# Designing a minibinder against an Rrf2 family regulator

The target is a bacterial Rrf2 family transcriptional regulator.

Target sequence: MKLTKQTDFALRTLMYLARQSEGERVFAQEIAKAYDIPLNHLTKIVNKLSRLGYINTYRGRNGGIELGKDQTDILIRQVVVDFEPSLNPADCAHCSLREHCLLEGHLITASEAFLASLGSKSLAEIIPSN

Starting binder: GEEEDDEDANYMTANMLSNAINYIKKNDPKAISANMTADELAALISKYEGPEYAKAFRKFVRKNPDEFREILQEVFAEDQ

All structures and outcomes here are computed rather than measured, so read every effect on binding as a prediction.

## Around the target's R59 loop

Q: How would binding shift if the binder took on D6Q and I71E? D6, in its first helix, has no lasting target contact, and I71, in its fifth, grazes target R59.

A: It would likely weaken, so the start remains the running best. E71 forms a salt bridge with target R59, but binder E70 loses its own, and binder N15 and N19 lose hydrogen bonds to the target backbone. The new acid may merely compete for an arginine that already has partners, though D6Q could contribute.

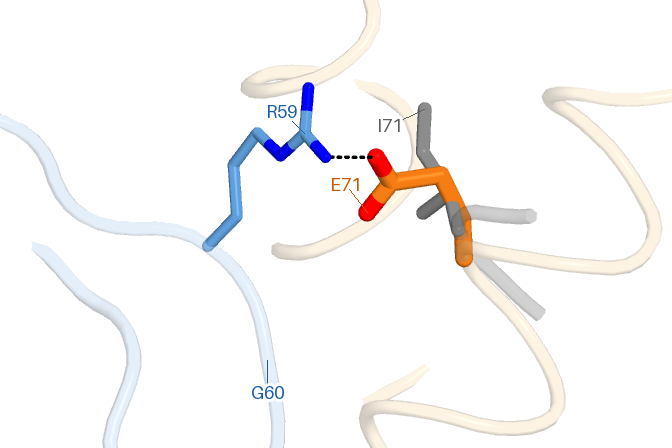
I71E beside target R59 and G60, with the old side chain gray, the new one orange and target residues blue. Each close-up shows one of several predicted models, with close polar atoms joined by dashes; the description keeps to bonds found in a majority of the models.

Q: Binder E70, in the fifth helix, forms a salt bridge with target R59. Is E70N expected to enhance or reduce affinity?

A: It is expected to do neither, and is not kept. N70 only brushes the arginine. The bridge seems dispensable, perhaps because binder E67 and E74 also pair with that charge.

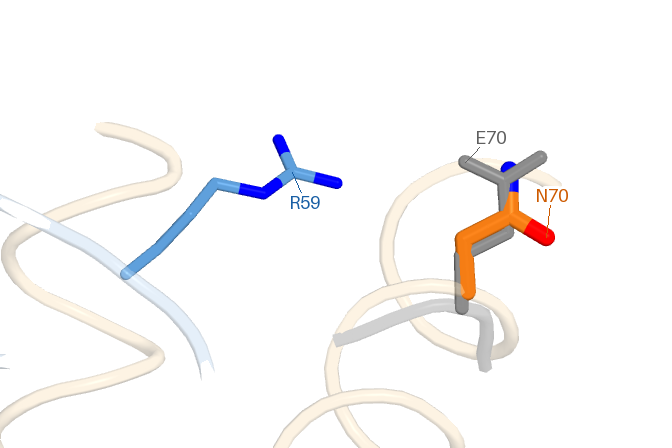
E70N beside target R59.

Q: Would D6Q with S18Q make the binder better? D6 has no steady partner, while S18, in the second helix, rests against target R59 and hydrogen-bonds to the backbone of target G60.

A: Probably not; it looks far worse, and no reliable bound arrangement emerges. Glutamine may be too long for a site so near the target backbone, although this round does not separate the substitutions.

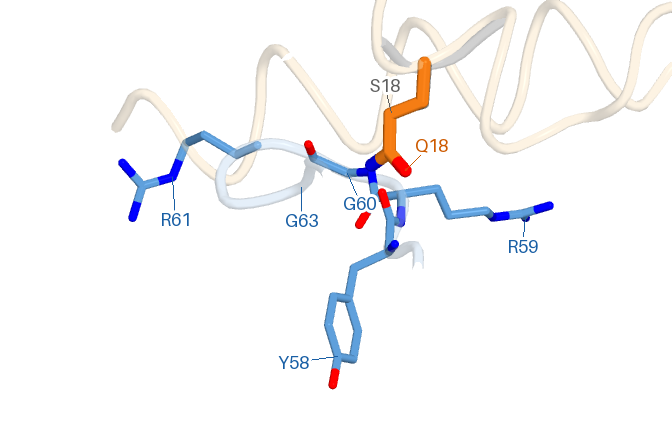
S18Q overlaid on the earlier design's pose, with target Y58, R59, G60, R61 and G63.

Q: Binder N19, in the second helix, touches target F27 and hydrogen-bonds to the backbone of target A28. Binder E67, in the fifth, pairs with target R59. Does the N19W, E67W variant enhance binding?

A: No, predicted binding falls sharply, and the binder cannot be placed with confidence. Tryptophan plausibly crowds position 19 and removes a charge pair at 67. Either could be responsible.

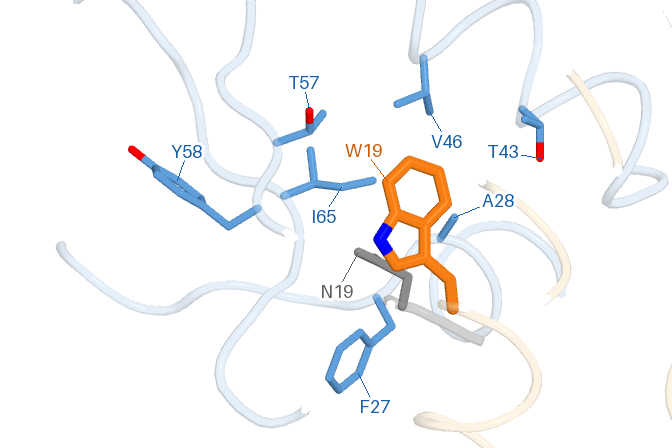
N19W among target residues including F27, A28, T43 and Y58.

## The target's helices and neighboring loops

Q: How would binding shift with A9S, at a first-helix alanine that just reaches target K44?

A: It would probably not shift, and alanine stays. S9 makes a backbone hydrogen bond to target N40, which may be worth little more than the bond to water it would replace.

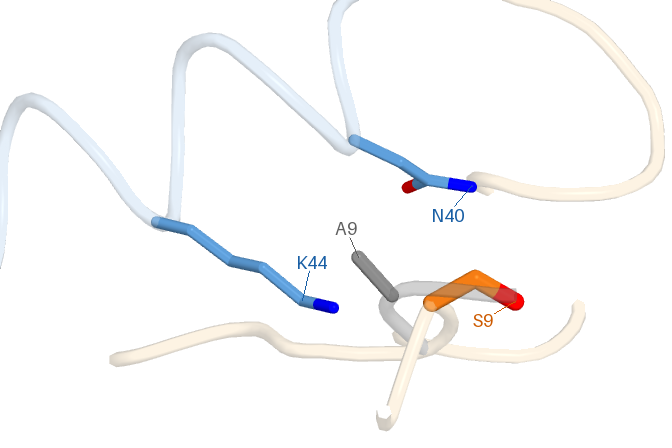
A9S near target N40 and K44.

Q: Binder K26, in the second helix, forms a salt bridge with target E30. Binder E74, in the fifth, forms one with target R59 and bonds backbone to backbone with target R61. Is K26R with E74Q expected to enhance or reduce affinity?

A: It is expected to reduce it greatly, leaving no convincing complex. Arginine preserves the charge at 26 while glutamine removes it at 74, making E74Q the likelier, though unproven, cause.

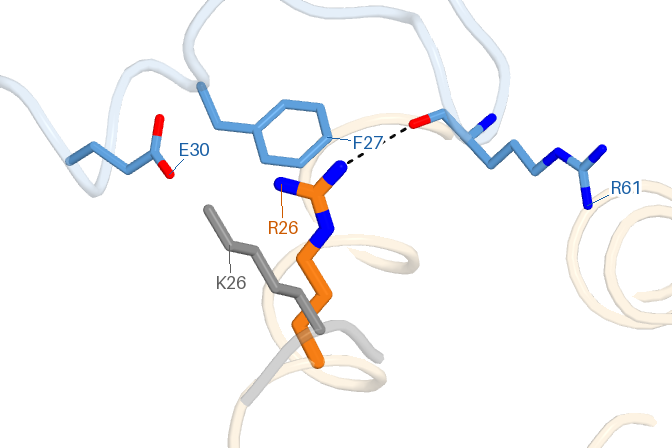
K26R with target F27, E30 and R61.

Q: Would E67A with E74Y make the binder better? Both glutamates pair with target R59 from the fifth helix.

A: Probably not; it looks much worse, with no trustworthy placement on the target. Removing both acids may leave the arginine poorly compensated, and tyrosine's bulk could add to the cost.

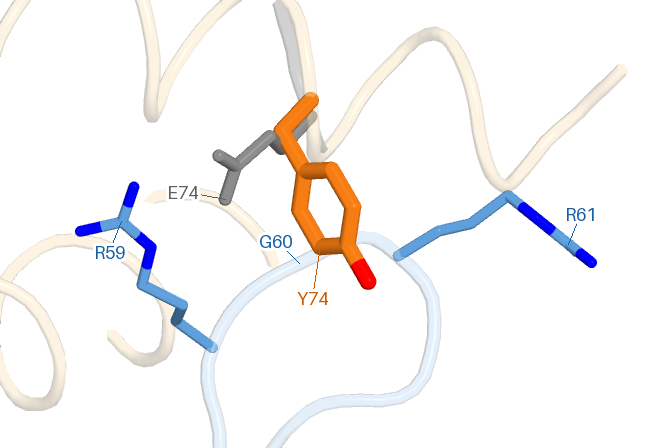
E74Y overlaid on the earlier design's pose, with target R59, G60 and R61.

Q: Does the D6N, A9L variant enhance binding? In the first helix, D6 has no stable contact and A9 skims target K44.

A: Yes, it is predicted to, and it becomes the running best. N6 still has no steady partner, but L9 lies against target K44. Binder N19 trades its bond to target A28 for backbone bonds to target Y58 and G64, and binder E52 meets target N40, while binder Y11 and N15 lose some packing. Leucine probably suits the lysine's hydrocarbon stem, but neither substitution can be credited alone.

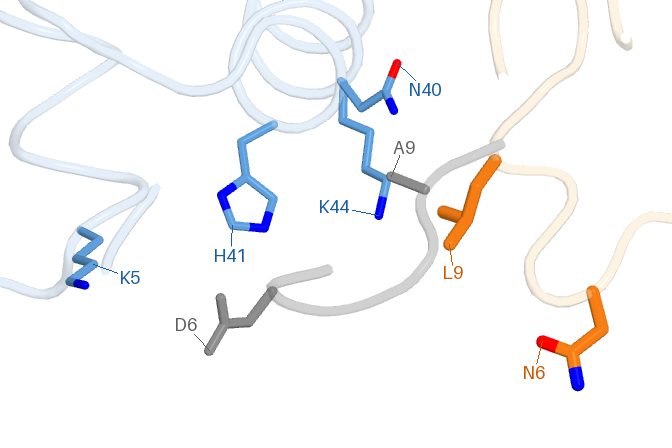
A9L and D6N with target K5, N40, H41 and K44.

Q: How would binding shift if this new running best took on N19D? N19 now touches target F27 and bonds to the backbone of target Y58 and G64.

A: It would probably stay level, so asparagine remains. D19 keeps the F27 contact and bonds to the backbone of target A28 instead, with mixed gains and losses elsewhere. A compact polar side chain seems able to find alternative partners here.

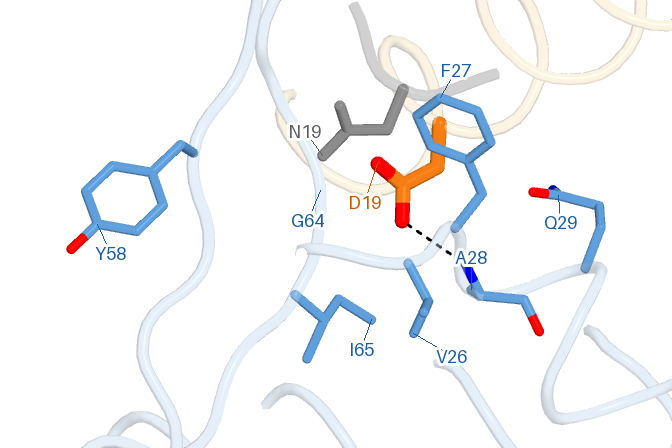
N19D among target residues including F27, A28, Y58 and G64.

Q: Binder M16, in the second helix, leans on target T43. Is M16N expected to be affinity-enhancing or affinity-reducing?

A: It is expected to be enhancing, and joins D6N and A9L in the running best. N16 still meets target T43 and adds a hydrogen bond to target N47. Binder D8 gains a salt bridge to target K44 as binder L9 loses its contact there, and binder Y11 settles against target N40 and T43. A short amide probably matches this polar helix face better than methionine does.

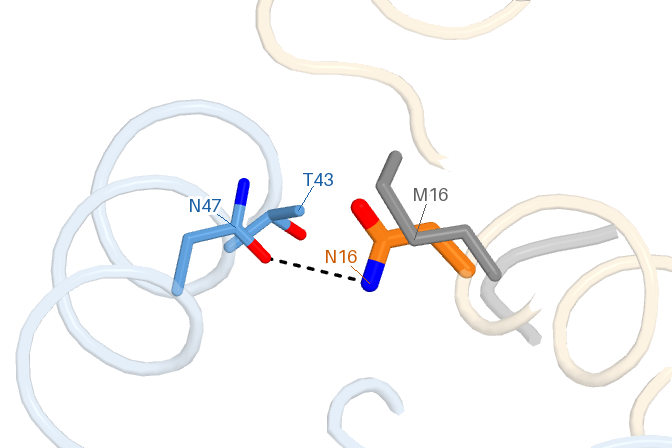
M16N beside target T43 and N47.

Q: Would D8P with N19P make the binder better? D8, in the first helix, pairs with target K44, and N19 contacts target F27, Y58 and G64.

A: Probably not; it looks far worse, and its position on the target becomes uncertain. Proline cannot supply the lost salt bridge or side-chain hydrogen bonds, and may distort either helix.

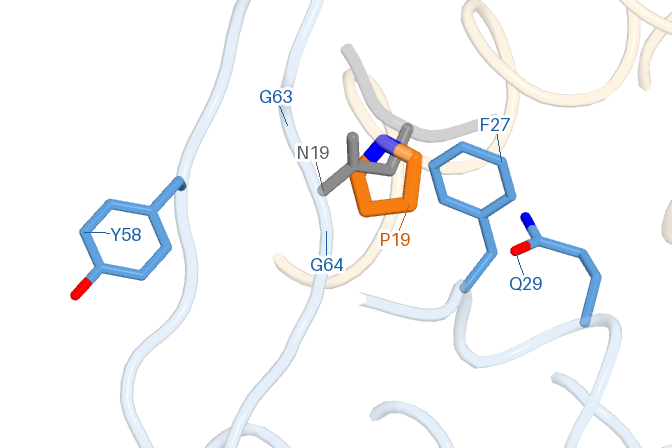
N19P overlaid on the earlier design's pose, with target F27, Q29, Y58, G63 and G64.

## Around target F27 and Q29

Q: In the binder's second helix, N22 touches target F27 and hydrogen-bonds to the backbone of target G60, while Y23 lies across target F27, Q29 and E30. Does the N22D, Y23L variant enhance binding?

A: No, modelled binding drops steeply, with no dependable complex. Aspartate lacks asparagine's hydrogen-bond donor and leucine lacks tyrosine's broad ring, and either loss could matter.

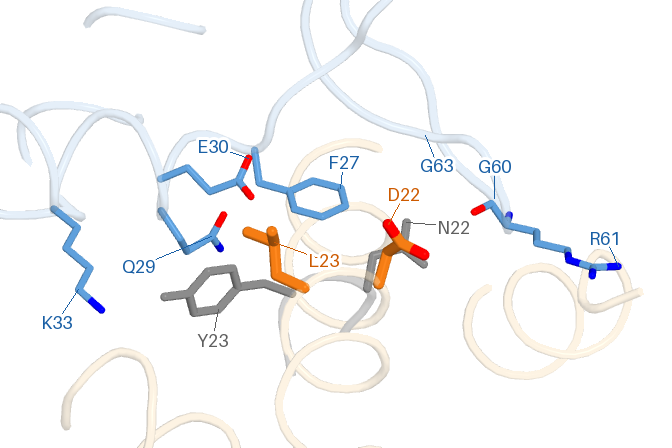
N22D and Y23L overlaid on the earlier design's pose, with target residues including F27, Q29, E30 and G60.

Q: How would binding shift with E49M? E49, in the binder's third helix, sits against target Q29 and L39 and hydrogen-bonds to that glutamine.

A: It would probably not move, and glutamate is retained. M49 touches both residues without the hydrogen bond, suggesting that either long side chain can cover this patch.

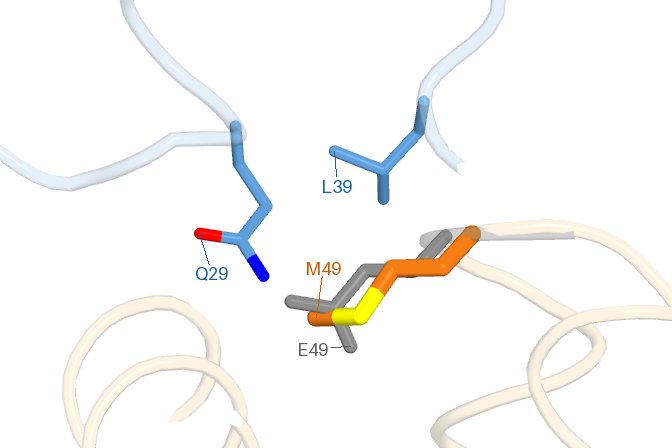
E49M beside target Q29 and L39.

## The binder's second and fifth helices

Q: Is S18T with V75I expected to enhance or reduce affinity? Binder S18 contacts target R59 and bonds to the backbone of target G60, which binder V75 touches from the fifth helix.

A: Neither is expected, and the pair is set aside. T18 and I75 keep the packing, but the bond from position 18 disappears. Binder N19 gains contact with target I65, while binder D8, N15 and N19 give up polar interactions. Modest extra bulk seems tolerable, perhaps because added packing offsets those losses.

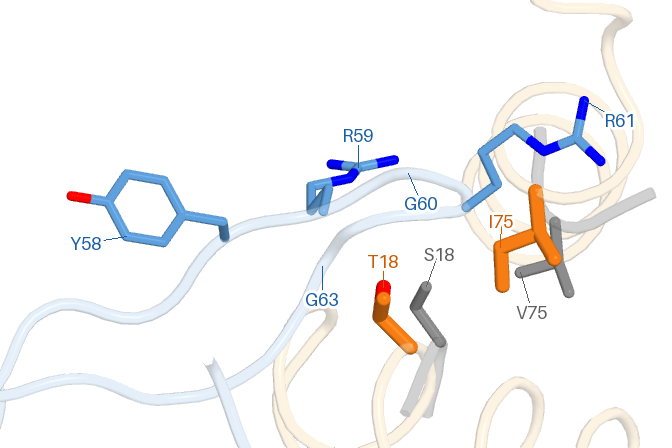
S18T and V75I with target Y58, R59, G60, R61 and G63.

Q: Would N16F make the binder better? N16 rests on target T43 and hydrogen-bonds to target N47.

A: Probably not; it looks worse. F16 spreads over target T43, V46 and N47 but makes no hydrogen bond, and binder A14 and A77 lose their contacts with target R59 and R61, respectively. Both methionine and phenylalanine trail asparagine, which suggests that a small polar fit matters more here than hydrophobic coverage.

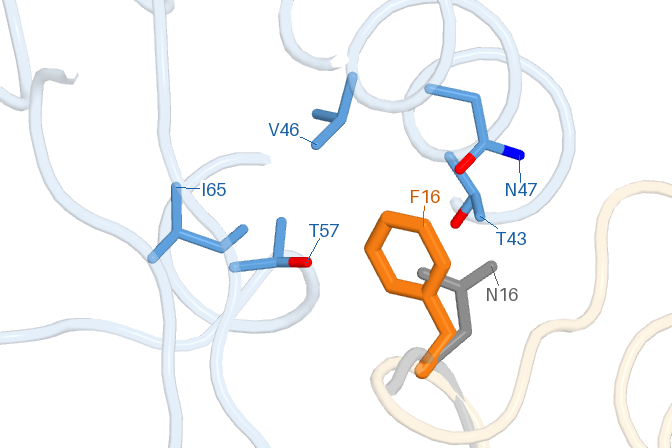
N16F with target T43, V46, N47, T57 and I65.

Q: Does the A14G, E74R variant enhance binding? A14, in the second helix, touches target R59, while E74 pairs with that arginine and bonds to the backbone of target R61.

A: No, predicted binding is much weaker, and no credible bound structure results. R74 would probably repel target R59, and glycine may loosen its helix. Every round that replaces E74 fares very poorly, though always alongside another substitution.

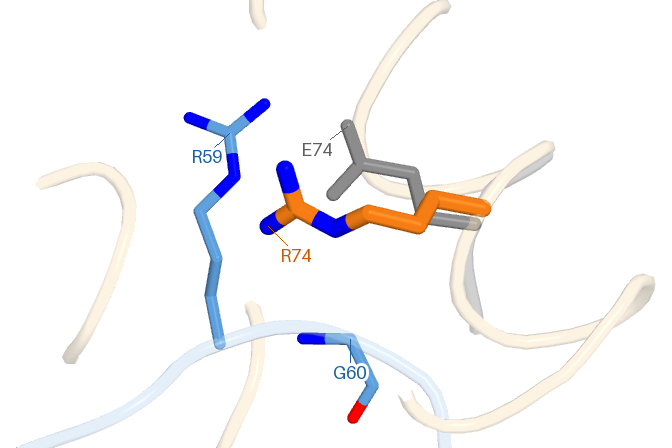
E74R overlaid on the earlier design's pose, with target R59 and G60.

## The binder's loop beside target R61

Q: How would binding shift with E78A, at a loop residue that only grazes target R61?

A: It would probably not shift, so E78 stays. A78 has no lasting contact, and binder A14 slips off target R59. The glutamate apparently contributes little.

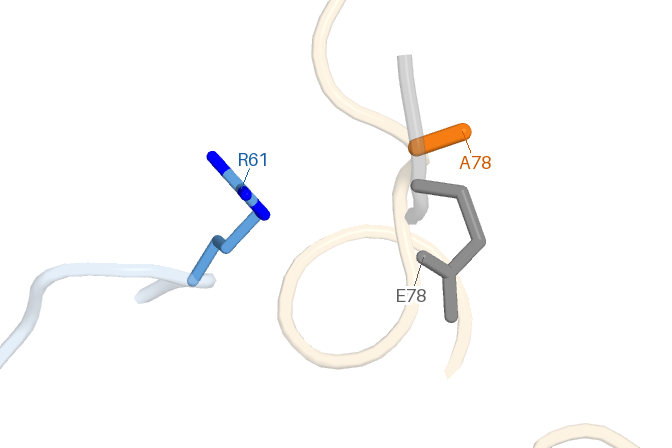
E78A near target R61.

Q: Binder A77, in the same loop, makes a backbone hydrogen bond to target R61. Is A77S expected to enhance or reduce affinity?

A: It is expected to do neither, and is not adopted. S77 makes the same bond, presumably because a backbone interaction works with either small side chain.

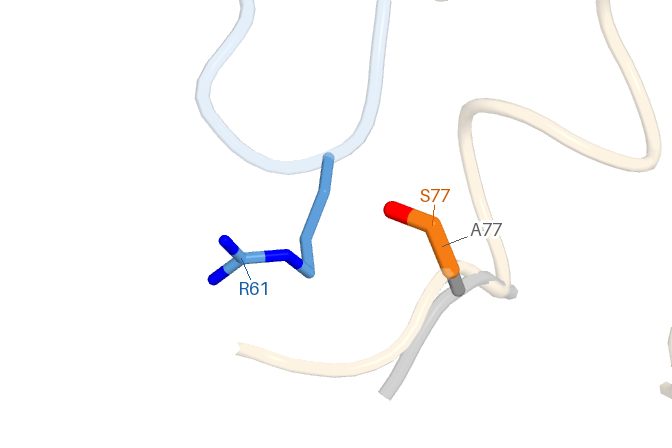
A77S near target R61.

## The whole interface

The best design overall carries D6N, A9L and M16N. It is predicted to bind far better than the start, with a confidently modelled interface.

Final binder: GEEEDNEDLNYMTANNLSNAINYIKKNDPKAISANMTADELAALISKYEGPEYAKAFRKFVRKNPDEFREILQEVFAEDQ

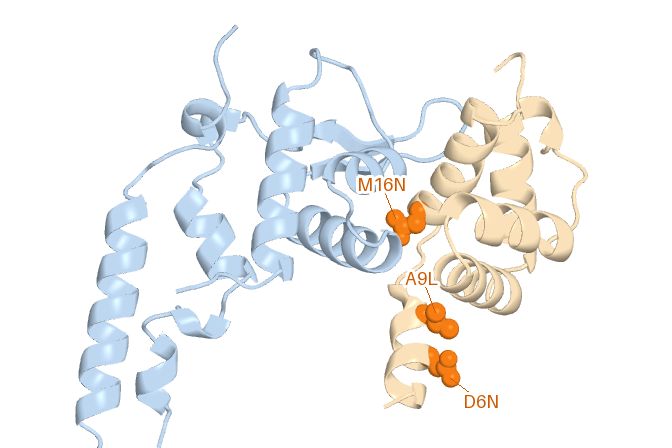
The final complex, with the target pale blue, the binder pale orange and side chains that differ from the start as orange spheres.

Along the target helix bearing N40, T43, K44 and N47, the predictions favor a small hydrogen-bonding side chain at binder position 16. This is the best-isolated lesson, since asparagine outperforms both larger hydrophobic residues. Binder D8, Y11, E52 and Y53 cover the same face. N6 and L9 are favored as a pair, although neither holds a steady contact in the final model.

Against target F27 and the R59 loop, the predictions favor compact polar residues on the binder's second helix: serine or threonine at 18, and asparagine or aspartate at 19. Binder N22 and aromatic Y23 are best kept together. Target R59 appears to want acids at binder positions 67 and 74, with the stronger evidence at 74, though it all comes from paired substitutions. Binder positions 49, 70, 77 and 78 tolerate the changes tried.

The predictions argue against hydrophobic bulk at binder position 16. Less certainly, they also disfavor large side chains at 18 and 19, proline or glycine in the contacting helices, another acid at 71, and removing or reversing the charge at 74.